Client: What surface does this nanobody cover on bacterial SsrA-binding protein?

The target is: MKTLISNKRILREYGLAEKYEAGIKLLGLEVKALKEGKGNLKGSIVKIADKKILLIGFNIPPYSRAADKNYQPTRSRILLLNKREIKKLAGFLSQKGYSAFPLRIYLKNNLIKVELGVGRKLKKYEKKREAKERQEEKDLQMCYNSSQLG

The starting nanobody is: QVQLVETGGGLVQAGGSLRLSCAASGRALFMYSIAWFRQAPGTEREFVALIKTPGTTNYADSVKGRFVISRDNDKNMAYLQMNSLKSEDTAIYYCGAIRGYSRGDLRPPSSYAYWGQGTQVTVSS

Structure prediction before any mutation:
């Protein structure tokens, strides 16, 4: 499993209640661009519309200068979840203040996947506490990773 | 790291009701799955009830229909409403927490990373 694009900075503003692994419908040249690490999740959002899950504002630049001139780098893209997951996601999003957002794009079994986060915006005091917890987990994770890599 | 404190325990007559509270601090509770467990002397910690976001609940068969687990994420609180109490419900009750995105079976007590100190519930006949 290899991370291609990360958007973990959003967790400075949002507390994470749940995560999902989603497929994503891509054009062939988008797959090539993503495998080279090109693309930007900043500002992208996840919405449910017409019983489909859309990733909006995900920027994937054209792979080559021979690309289709009508190509839209930030075109909306369909995310693929099973029916049970779609129902759970809809349940979260019906609650006031909850949002869905991409956390990262990664390769799994040579397929491009999207890690979706679901959560709500942190209150001021919660952001301060999350920053402290994130630093403590980072310190402990470095220790554990060193022992695991041995 | 979330810190948990249980309150609301006490002595109650059989058939009575009691509401336990689990106050969370350090982290926002909405990011966690919350469960209640209980332990009588000489026994292992026993699963009672579980609540996940956005509201999925699970109950042990012995308490189903009598106990209601709930949470108020704005107040950083979880609750266990215990009705129609029996002498068999006498135990120390603990709330436990694990990150909401954790996978696997959440009925075993070993699945939980954070615990309160417990509150005693005694049901007299």
């Amino acid at each position: 499993m290899k991370t291609l694009i990360s958007n973990k900075r959003i967790l400075r503003e949002y507390g994470l209640a749940e995560k999902y692994e989603a497929g994503i419908k891509l054009l062939g040249l988008e797959v090539k661009a993503l495998k080279e690490g090109k693309g930007n999740l900043k500002g992208s959002i996840v919405k449910i519309a017409d019983k489909k899950i859309l990733l909006i504002g995900f920027n994937i630049p054209p792979y080559s200068r021979a690309a289709d001139k009508n190509y839209q780098p930030t075109r909306s893209r369909i995310l693929l979840l099973n029916k049970r997951e779609i129902k759970k996601l809809a349940g979260f999003l019906s609650q006031k203040g909850y949002s869905a957002f991409p956390l990262r794009i990664y390769l799994k079994n040579n397929l491009i996947k999207v890690e979706l986060g679901v959560g709500r915006k942190l209150k001021k005091y919660e952001k301060k506490r999350e920053a402290k917890e994130r630093q403590e987990e980072k310190d402990l994770q470095m220790c554990y990773n060193s022992s695991q890599l041995g | 790291q979330v810190q948990l404190v249980e309150t609301g325990g006490g002595l109650v007559q059989a058939g009575g009701s009691l509401r336990l509270s689990c106050a969370a601090s350090g982290r926002a509770l909405f990011m966690y799955s919350i469960a209640w467990f209980r332990q009588a002397p000489g026994t292992e910690r026993e699963f009672v009830a579980l609540i996940k976001t956005p509201g999925t609940t699970n109950y042990a068969d012995s308490v189903k229909g009598r106990f209601v687990i709930s949470r108020d994420n704005d107040k950083n609180m979880a609750y266990l409403q215990m009705n129609s109490l029996k002498s068999e419900d006498t135990a120390i009750y603990y709330c436990g927490a694990i990150r909401g995105y954790s996978r696997g079976d959440l009925r075993p007590p070993s699945s939980y990373a954070y615990w309160g100190q417990g509150t005693q519930v005694t049901v007299s006949s």

Consultant: It covers a strand running from G15 to K19, nearby R120, a helical F92, and an acidic helix bearing E126, E130 and E133. Numbering is sequential along each chain, with no antibody scheme. All structures and outcomes here are computed, and none is confirmed by experiment. Each candidate is compared with the reference, meaning the best design so far.

Client: What does M31K in the binder's CDR1 do?

Consultant: It is predicted to be strongly deleterious. M31 rests against the target's G15 and L16, and with lysine the nanobody has no reliable placement. A charged tip probably suits this close, nonpolar contact poorly.

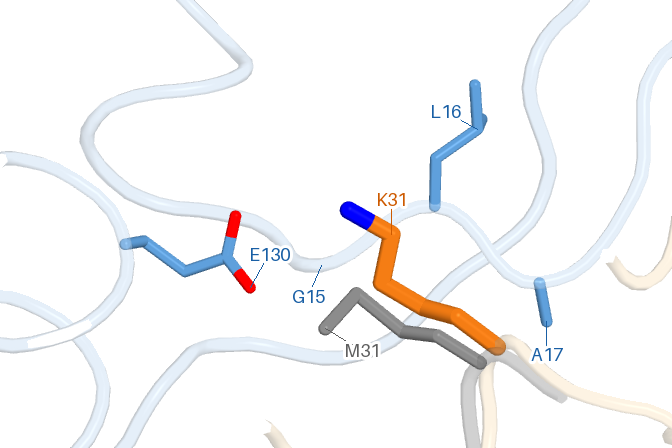
M31K is overlaid on the reference pose, with the old side chain gray, the new one orange, and target G15, L16, A17 and E130 blue. In every panel, a dashed line is a polar contact in that particular model; a bond that most other predictions lack is treated as absent in the text.

Client: And R27L, in the same loop?

Consultant: This candidate is predicted to bind better and becomes the reference. R27 forms salt bridges with target E130 and E133, whereas leucine only grazes R129. The binder's Q1 loses its backbone hydrogen bond to E133, but its R99 gains salt bridges with E130 and E137. Removing one arginine may leave the acidic helix to another that is better placed.

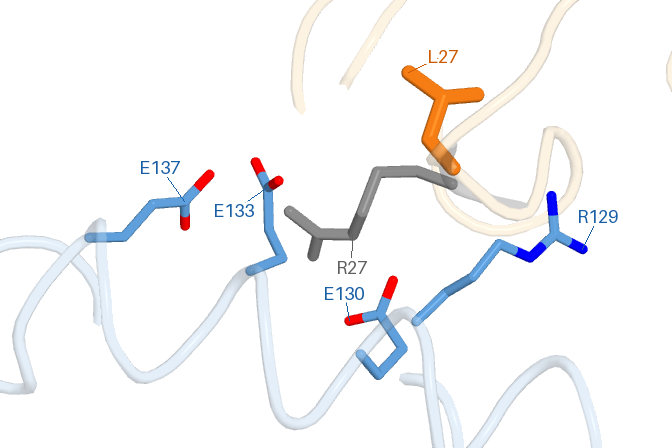
R27L is shown with target R129, E130, E133 and E137.

Client: How does G100N in CDR3 fare?

Consultant: It is predicted to be helpful and is carried forward. Glycine hardly reaches target A17 and E18, while asparagine hydrogen-bonds to the A17 backbone. That bond to the strand seems to outweigh losing the contact of binder P54 with target G91 and the bridge from R99 to E137.

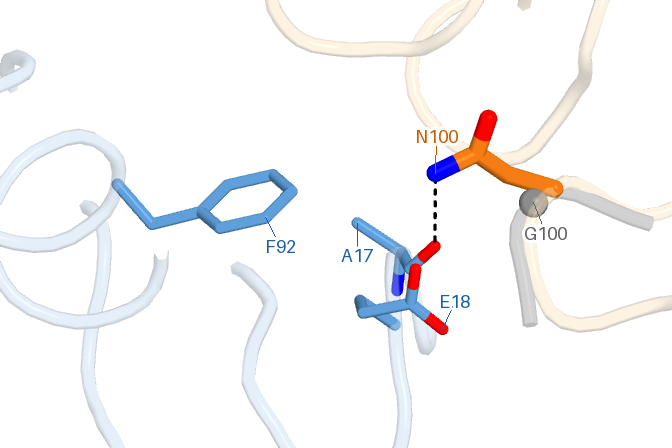
G100N is shown with target A17, E18 and F92.

Client: What about R99H next door?

Consultant: It is predicted to weaken binding greatly. R99 pairs with target E130 and E133, and histidine leaves no dependable binding mode. Being shorter and mostly uncharged, it presumably cannot serve those glutamates.

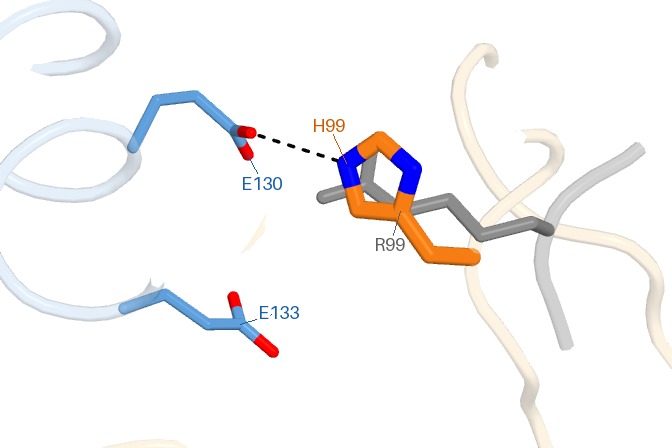
R99H is shown with target E130 and E133.

Client: And A28G in CDR1?

Consultant: It is predicted to be beneficial, so the reference now carries R27L, G100N and A28G. Alanine sits against target E126, while glycine only brushes Y125 and E126. The contacts do not explain the gain, though glycine may let the loop settle more comfortably.

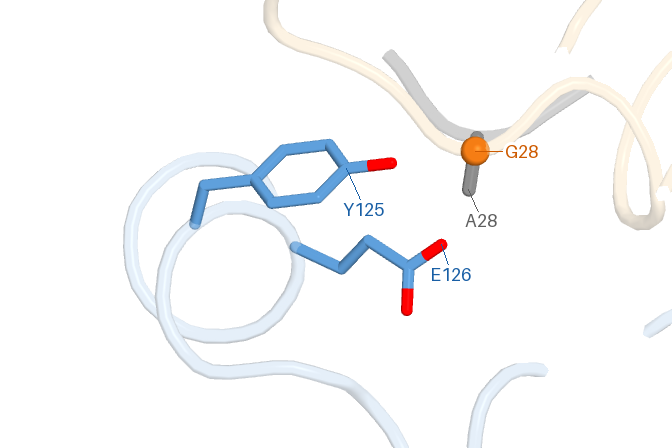
A28G is shown with target Y125 and E126.

Client: What happens with M31W?

Consultant: This is expected to be a much weaker binder. In the current reference, M31 nestles among target G15, L16, L122 and E130. With tryptophan no convincing complex emerges, suggesting that a large, rigid ring cannot fit where a flexible chain does.

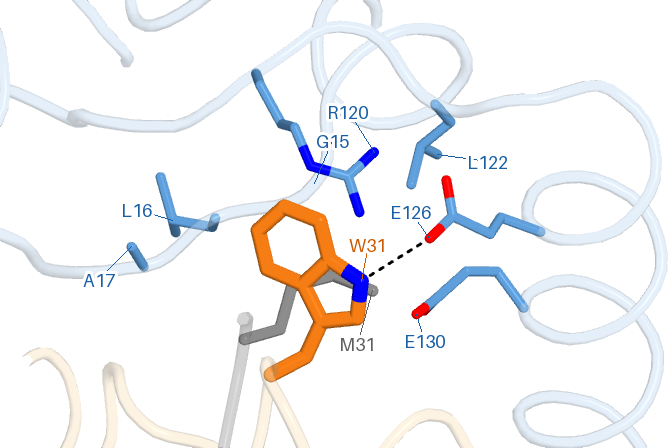
M31W is shown with target residues including G15, L16, L122 and E130.

Client: What about T53W in CDR2 together with N100V?

Consultant: The pair is predicted to be very harmful. Tryptophan keeps threonine's contact with target F92 and adds Y98, while valine touches A17 without the hydrogen bond. Binder Y32 gains a hydrogen bond to E133, but M31 leaves L16, P54 leaves F92, and R103 loses its salt bridge to E18. This candidate alone cannot divide the blame between the edits.

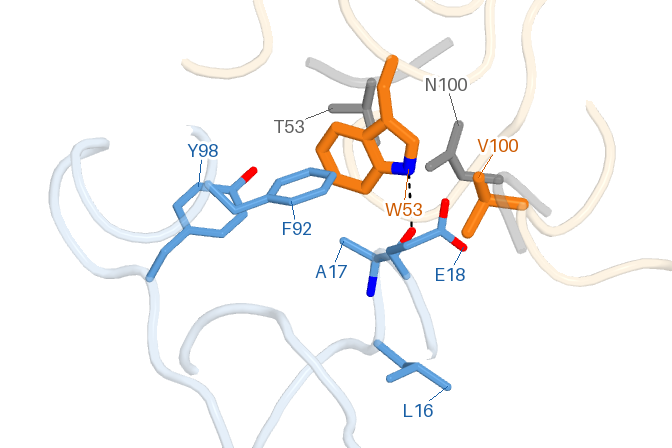
T53W and N100V are shown with target L16, A17, E18, F92 and Y98.

Client: How does L27R do in this background?

Consultant: It is predicted to bind far worse. Leucine lightly touches target Y125 and R129, and arginine restores the bridges to E130 and E133. However, the binder's framework V2 comes away from R129, and M31 from L16 and E130. Reaching for the glutamates may pull CDR1 out of its better seating.

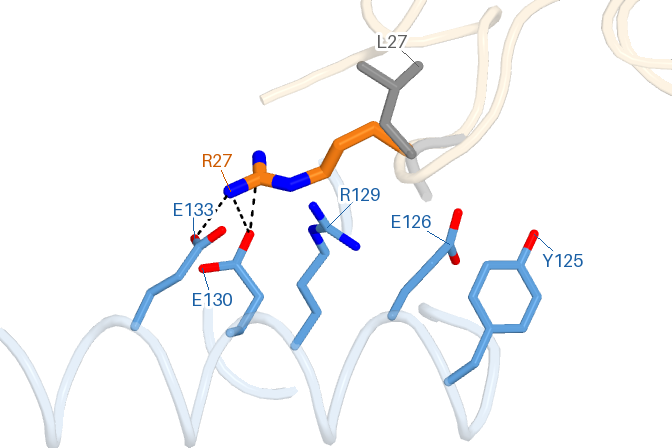
L27R is shown with target Y125, E126, R129, E130 and E133.

Client: And Y32D in CDR1?

Consultant: It is predicted to be highly deleterious. Tyrosine only skims target E130 and E133, yet with aspartate the nanobody cannot be placed with confidence. Repulsion from those glutamates is a plausible cause, as is losing the ring's support for the loops.

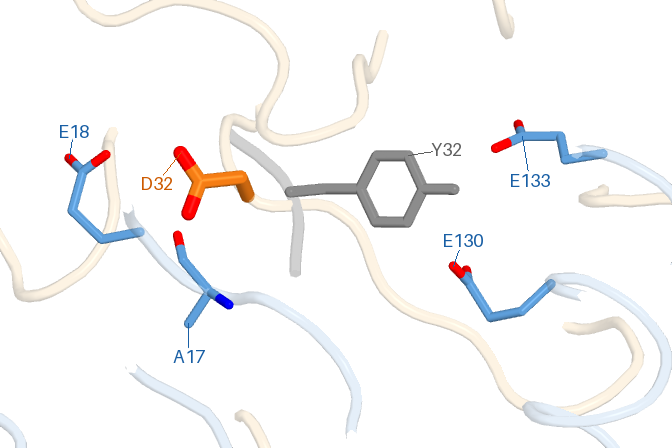
Y32D is overlaid on the reference pose, with target A17, E18, E130 and E133.

Client: What does F30I do?

Consultant: It is predicted to weaken binding sharply. In CDR1, F30 lies against target G15, Y98 and R120, and isoleucine misses Y98. The binder also loses the M31 contact with L16, the N100 bond to A17 and the R103 bridge to E18, despite new contacts from Y32 and R99 to E133 and from P54 to E18. The flat ring's reach seems to matter beyond being hydrophobic.

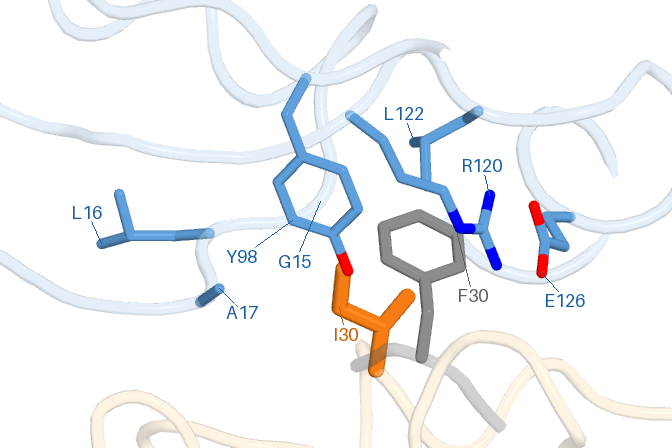
F30I is shown with target residues including G15, Y98 and R120.

Client: And N100V by itself?

Consultant: It is predicted to bind worse. Valine touches target A17, but its side chain cannot hydrogen-bond. Binder Y32 gains a bond to E133, while F30 loses Y98, M31 loses L16, and R103 loses its bond to the K19 backbone. The drop is smaller than with T53W included, suggesting that the tryptophan adds a cost of its own.

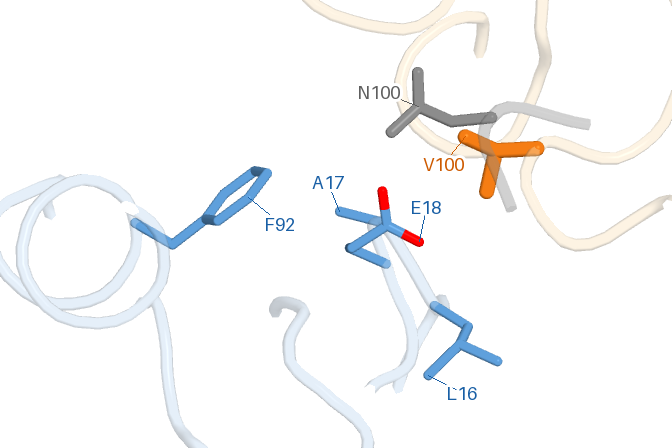
N100V is shown with target L16, A17, E18 and F92.

Client: What about F30E with R99D?

Consultant: This candidate is expected to be a far weaker binder. The reference has F30 against target G15, Y98 and R120, and R99 paired with E130 and E133, but the candidate finds no trustworthy pose. Losing the ring and facing acid with acid could both contribute, and their shares cannot be separated.

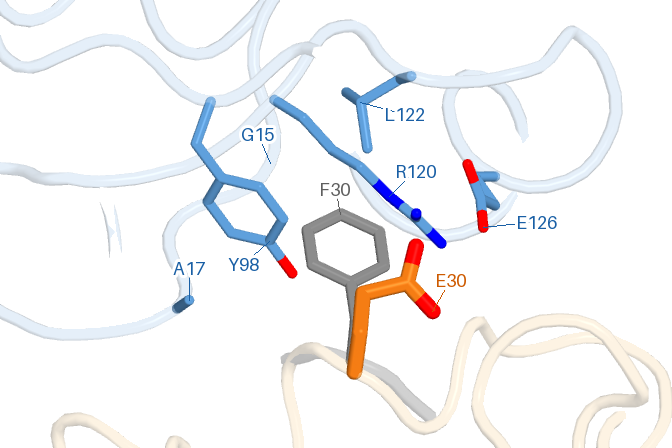
F30E is overlaid on the reference pose, with target residues including G15, Y98 and R120.

Client: How does S33N in CDR1 fare?

Consultant: It is predicted to be harmful. Neither residue keeps a steady contact with the target, so the effect is probably indirect. Binder Y32 engages E133 and T53 bonds to the A17 backbone, but F30, M31 and T53 lose their packing against Y98, L16 and F92, respectively. The larger side chain may displace its neighbours.

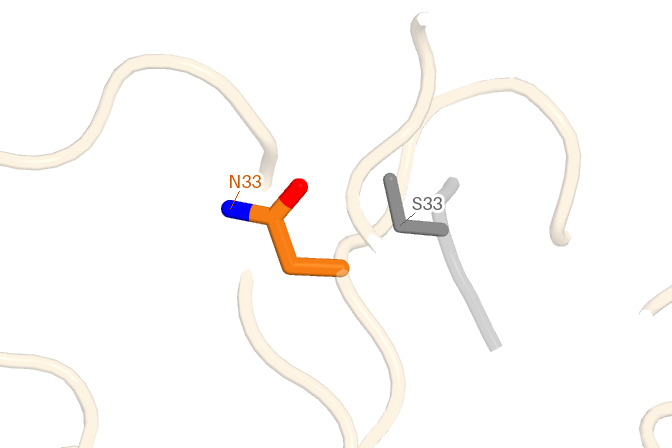
S33N is shown with no target residue close enough to draw.

Client: And Y101P in CDR3?

Consultant: It is predicted to bind much worse. Tyrosine lies across target L16 and K19, whereas proline reaches only K19. Binder R103 also loses its bridge to E18 and its bond to the K19 backbone, so proline probably distorts the loop as well as removing the aromatic surface.

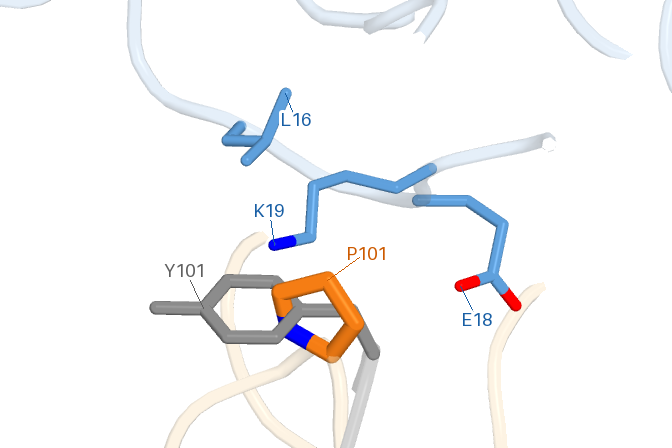
Y101P is shown with target L16, E18 and K19.

Client: What does M31F do?

Consultant: It is predicted to be severely deleterious. Methionine's fit among target G15, L16, L122 and E130 gives way to an uncertain placement of the whole nanobody. Since lysine and tryptophan fare similarly, the site appears to need a side chain that is both slender and nonpolar.

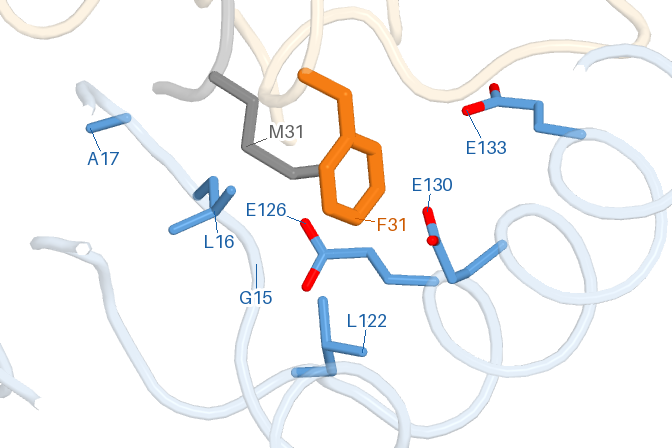
M31F is shown with target residues including G15, L16, L122 and E130.

Client: What about L27R combined with T53V?

Consultant: Together they are predicted to weaken binding. Arginine again trades leucine's light contacts for bridges to target E130 and E133, and valine, like threonine, sits on F92. Binder R99 gains a bond to the L16 backbone, but V2 loses R129, F30 loses Y98 and M31 loses L122. The setback is milder than for L27R alone, so valine may compensate in part.

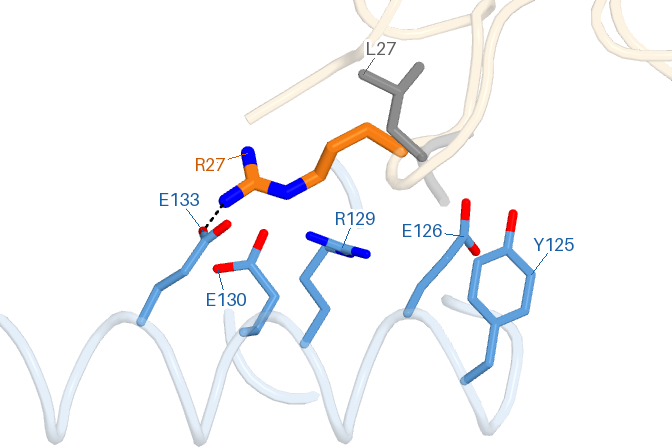
L27R is shown with target Y125, E126, R129, E130 and E133.

Client: And T53A with P54L?

Consultant: The pair is predicted to strengthen binding, and both edits enter the reference. Alanine keeps the contact with target F92. Proline touches only F92, whereas leucine spreads over K88, G91 and F92. Broader nonpolar coverage of this helix is a likely reason, although neither edit is tested alone.

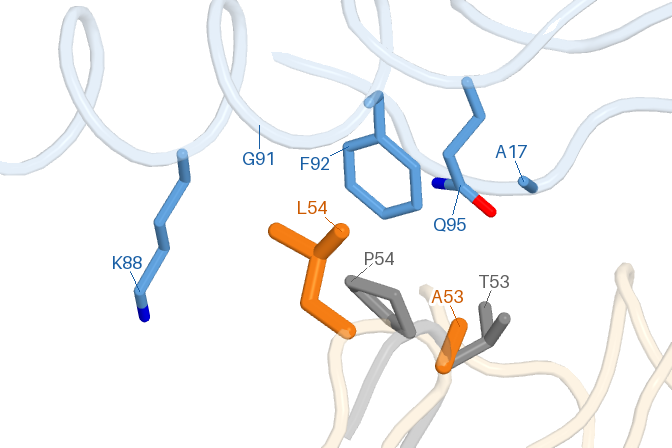
T53A and P54L are shown with target A17, K88, G91, F92 and Q95.

Client: What happens with G28F?

Consultant: It is expected to be a much weaker binder. Where glycine scarcely meets target Y125 and E126, phenylalanine presses against both and R129. Yet binder V2 loses R129, and R103 loses its bridge to E18. Bulk here may shift the nanobody, buying local contact at the expense of the wider fit.

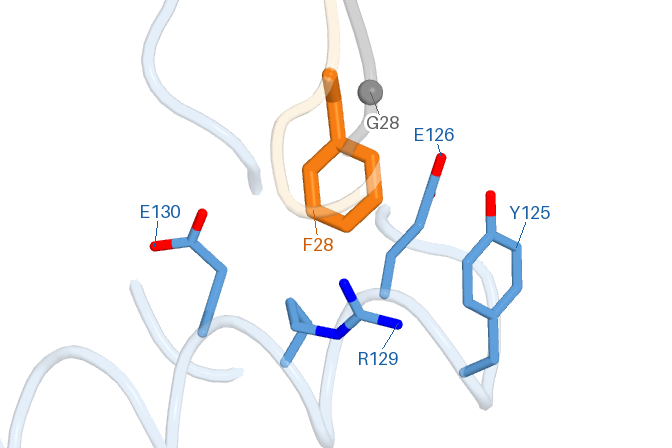
G28F is shown with target Y125, E126, R129 and E130.

Client: Which design is best overall?

Consultant: The one carrying R27L, A28G, T53A, P54L and G100N. It is predicted to bind far better than the start, with a confidently modelled interface.

Its sequence is: QVQLVETGGGLVQAGGSLRLSCAASGLGLFMYSIAWFRQAPGTEREFVALIKALGTTNYADSVKGRFVISRDNDKNMAYLQMNSLKSEDTAIYYCGAIRNYSRGDLRPPSSYAYWGQGTQVTVSS

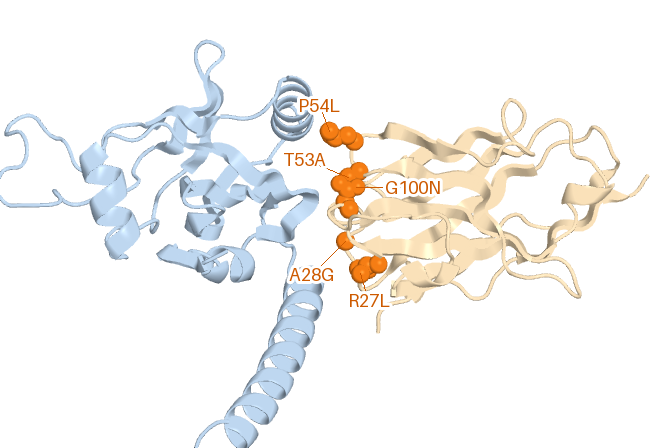
The whole final complex is shown with the target pale blue, the binder pale orange, and side chains that differ from the start as orange spheres.

Client: So what does this target want from a binder?

Consultant: Around the target's G15 and L16, the predictions favor an aromatic F30 and a slender, nonpolar M31. Along the same strand they favor N100 bonding to the A17 backbone, the ring of Y101 lying across it, and R103 pairing with E18. The acidic helix suits a long, positive R99, supported by binder Y114 bonding to E133 and V2 resting on R129. The helix around target F92 suits the nonpolar pair A53 and L54.

The predictions also favor leucine at binder position 27, glycine at 28 and a small serine at 33. They disfavor charge or rings at 31, acid facing the glutamates, proline at 101, bulk at 28 and probably 53, and arginine at 27. An added salt bridge or larger contact tends to be a poor trade when it unsettles the binder's hold on the strand.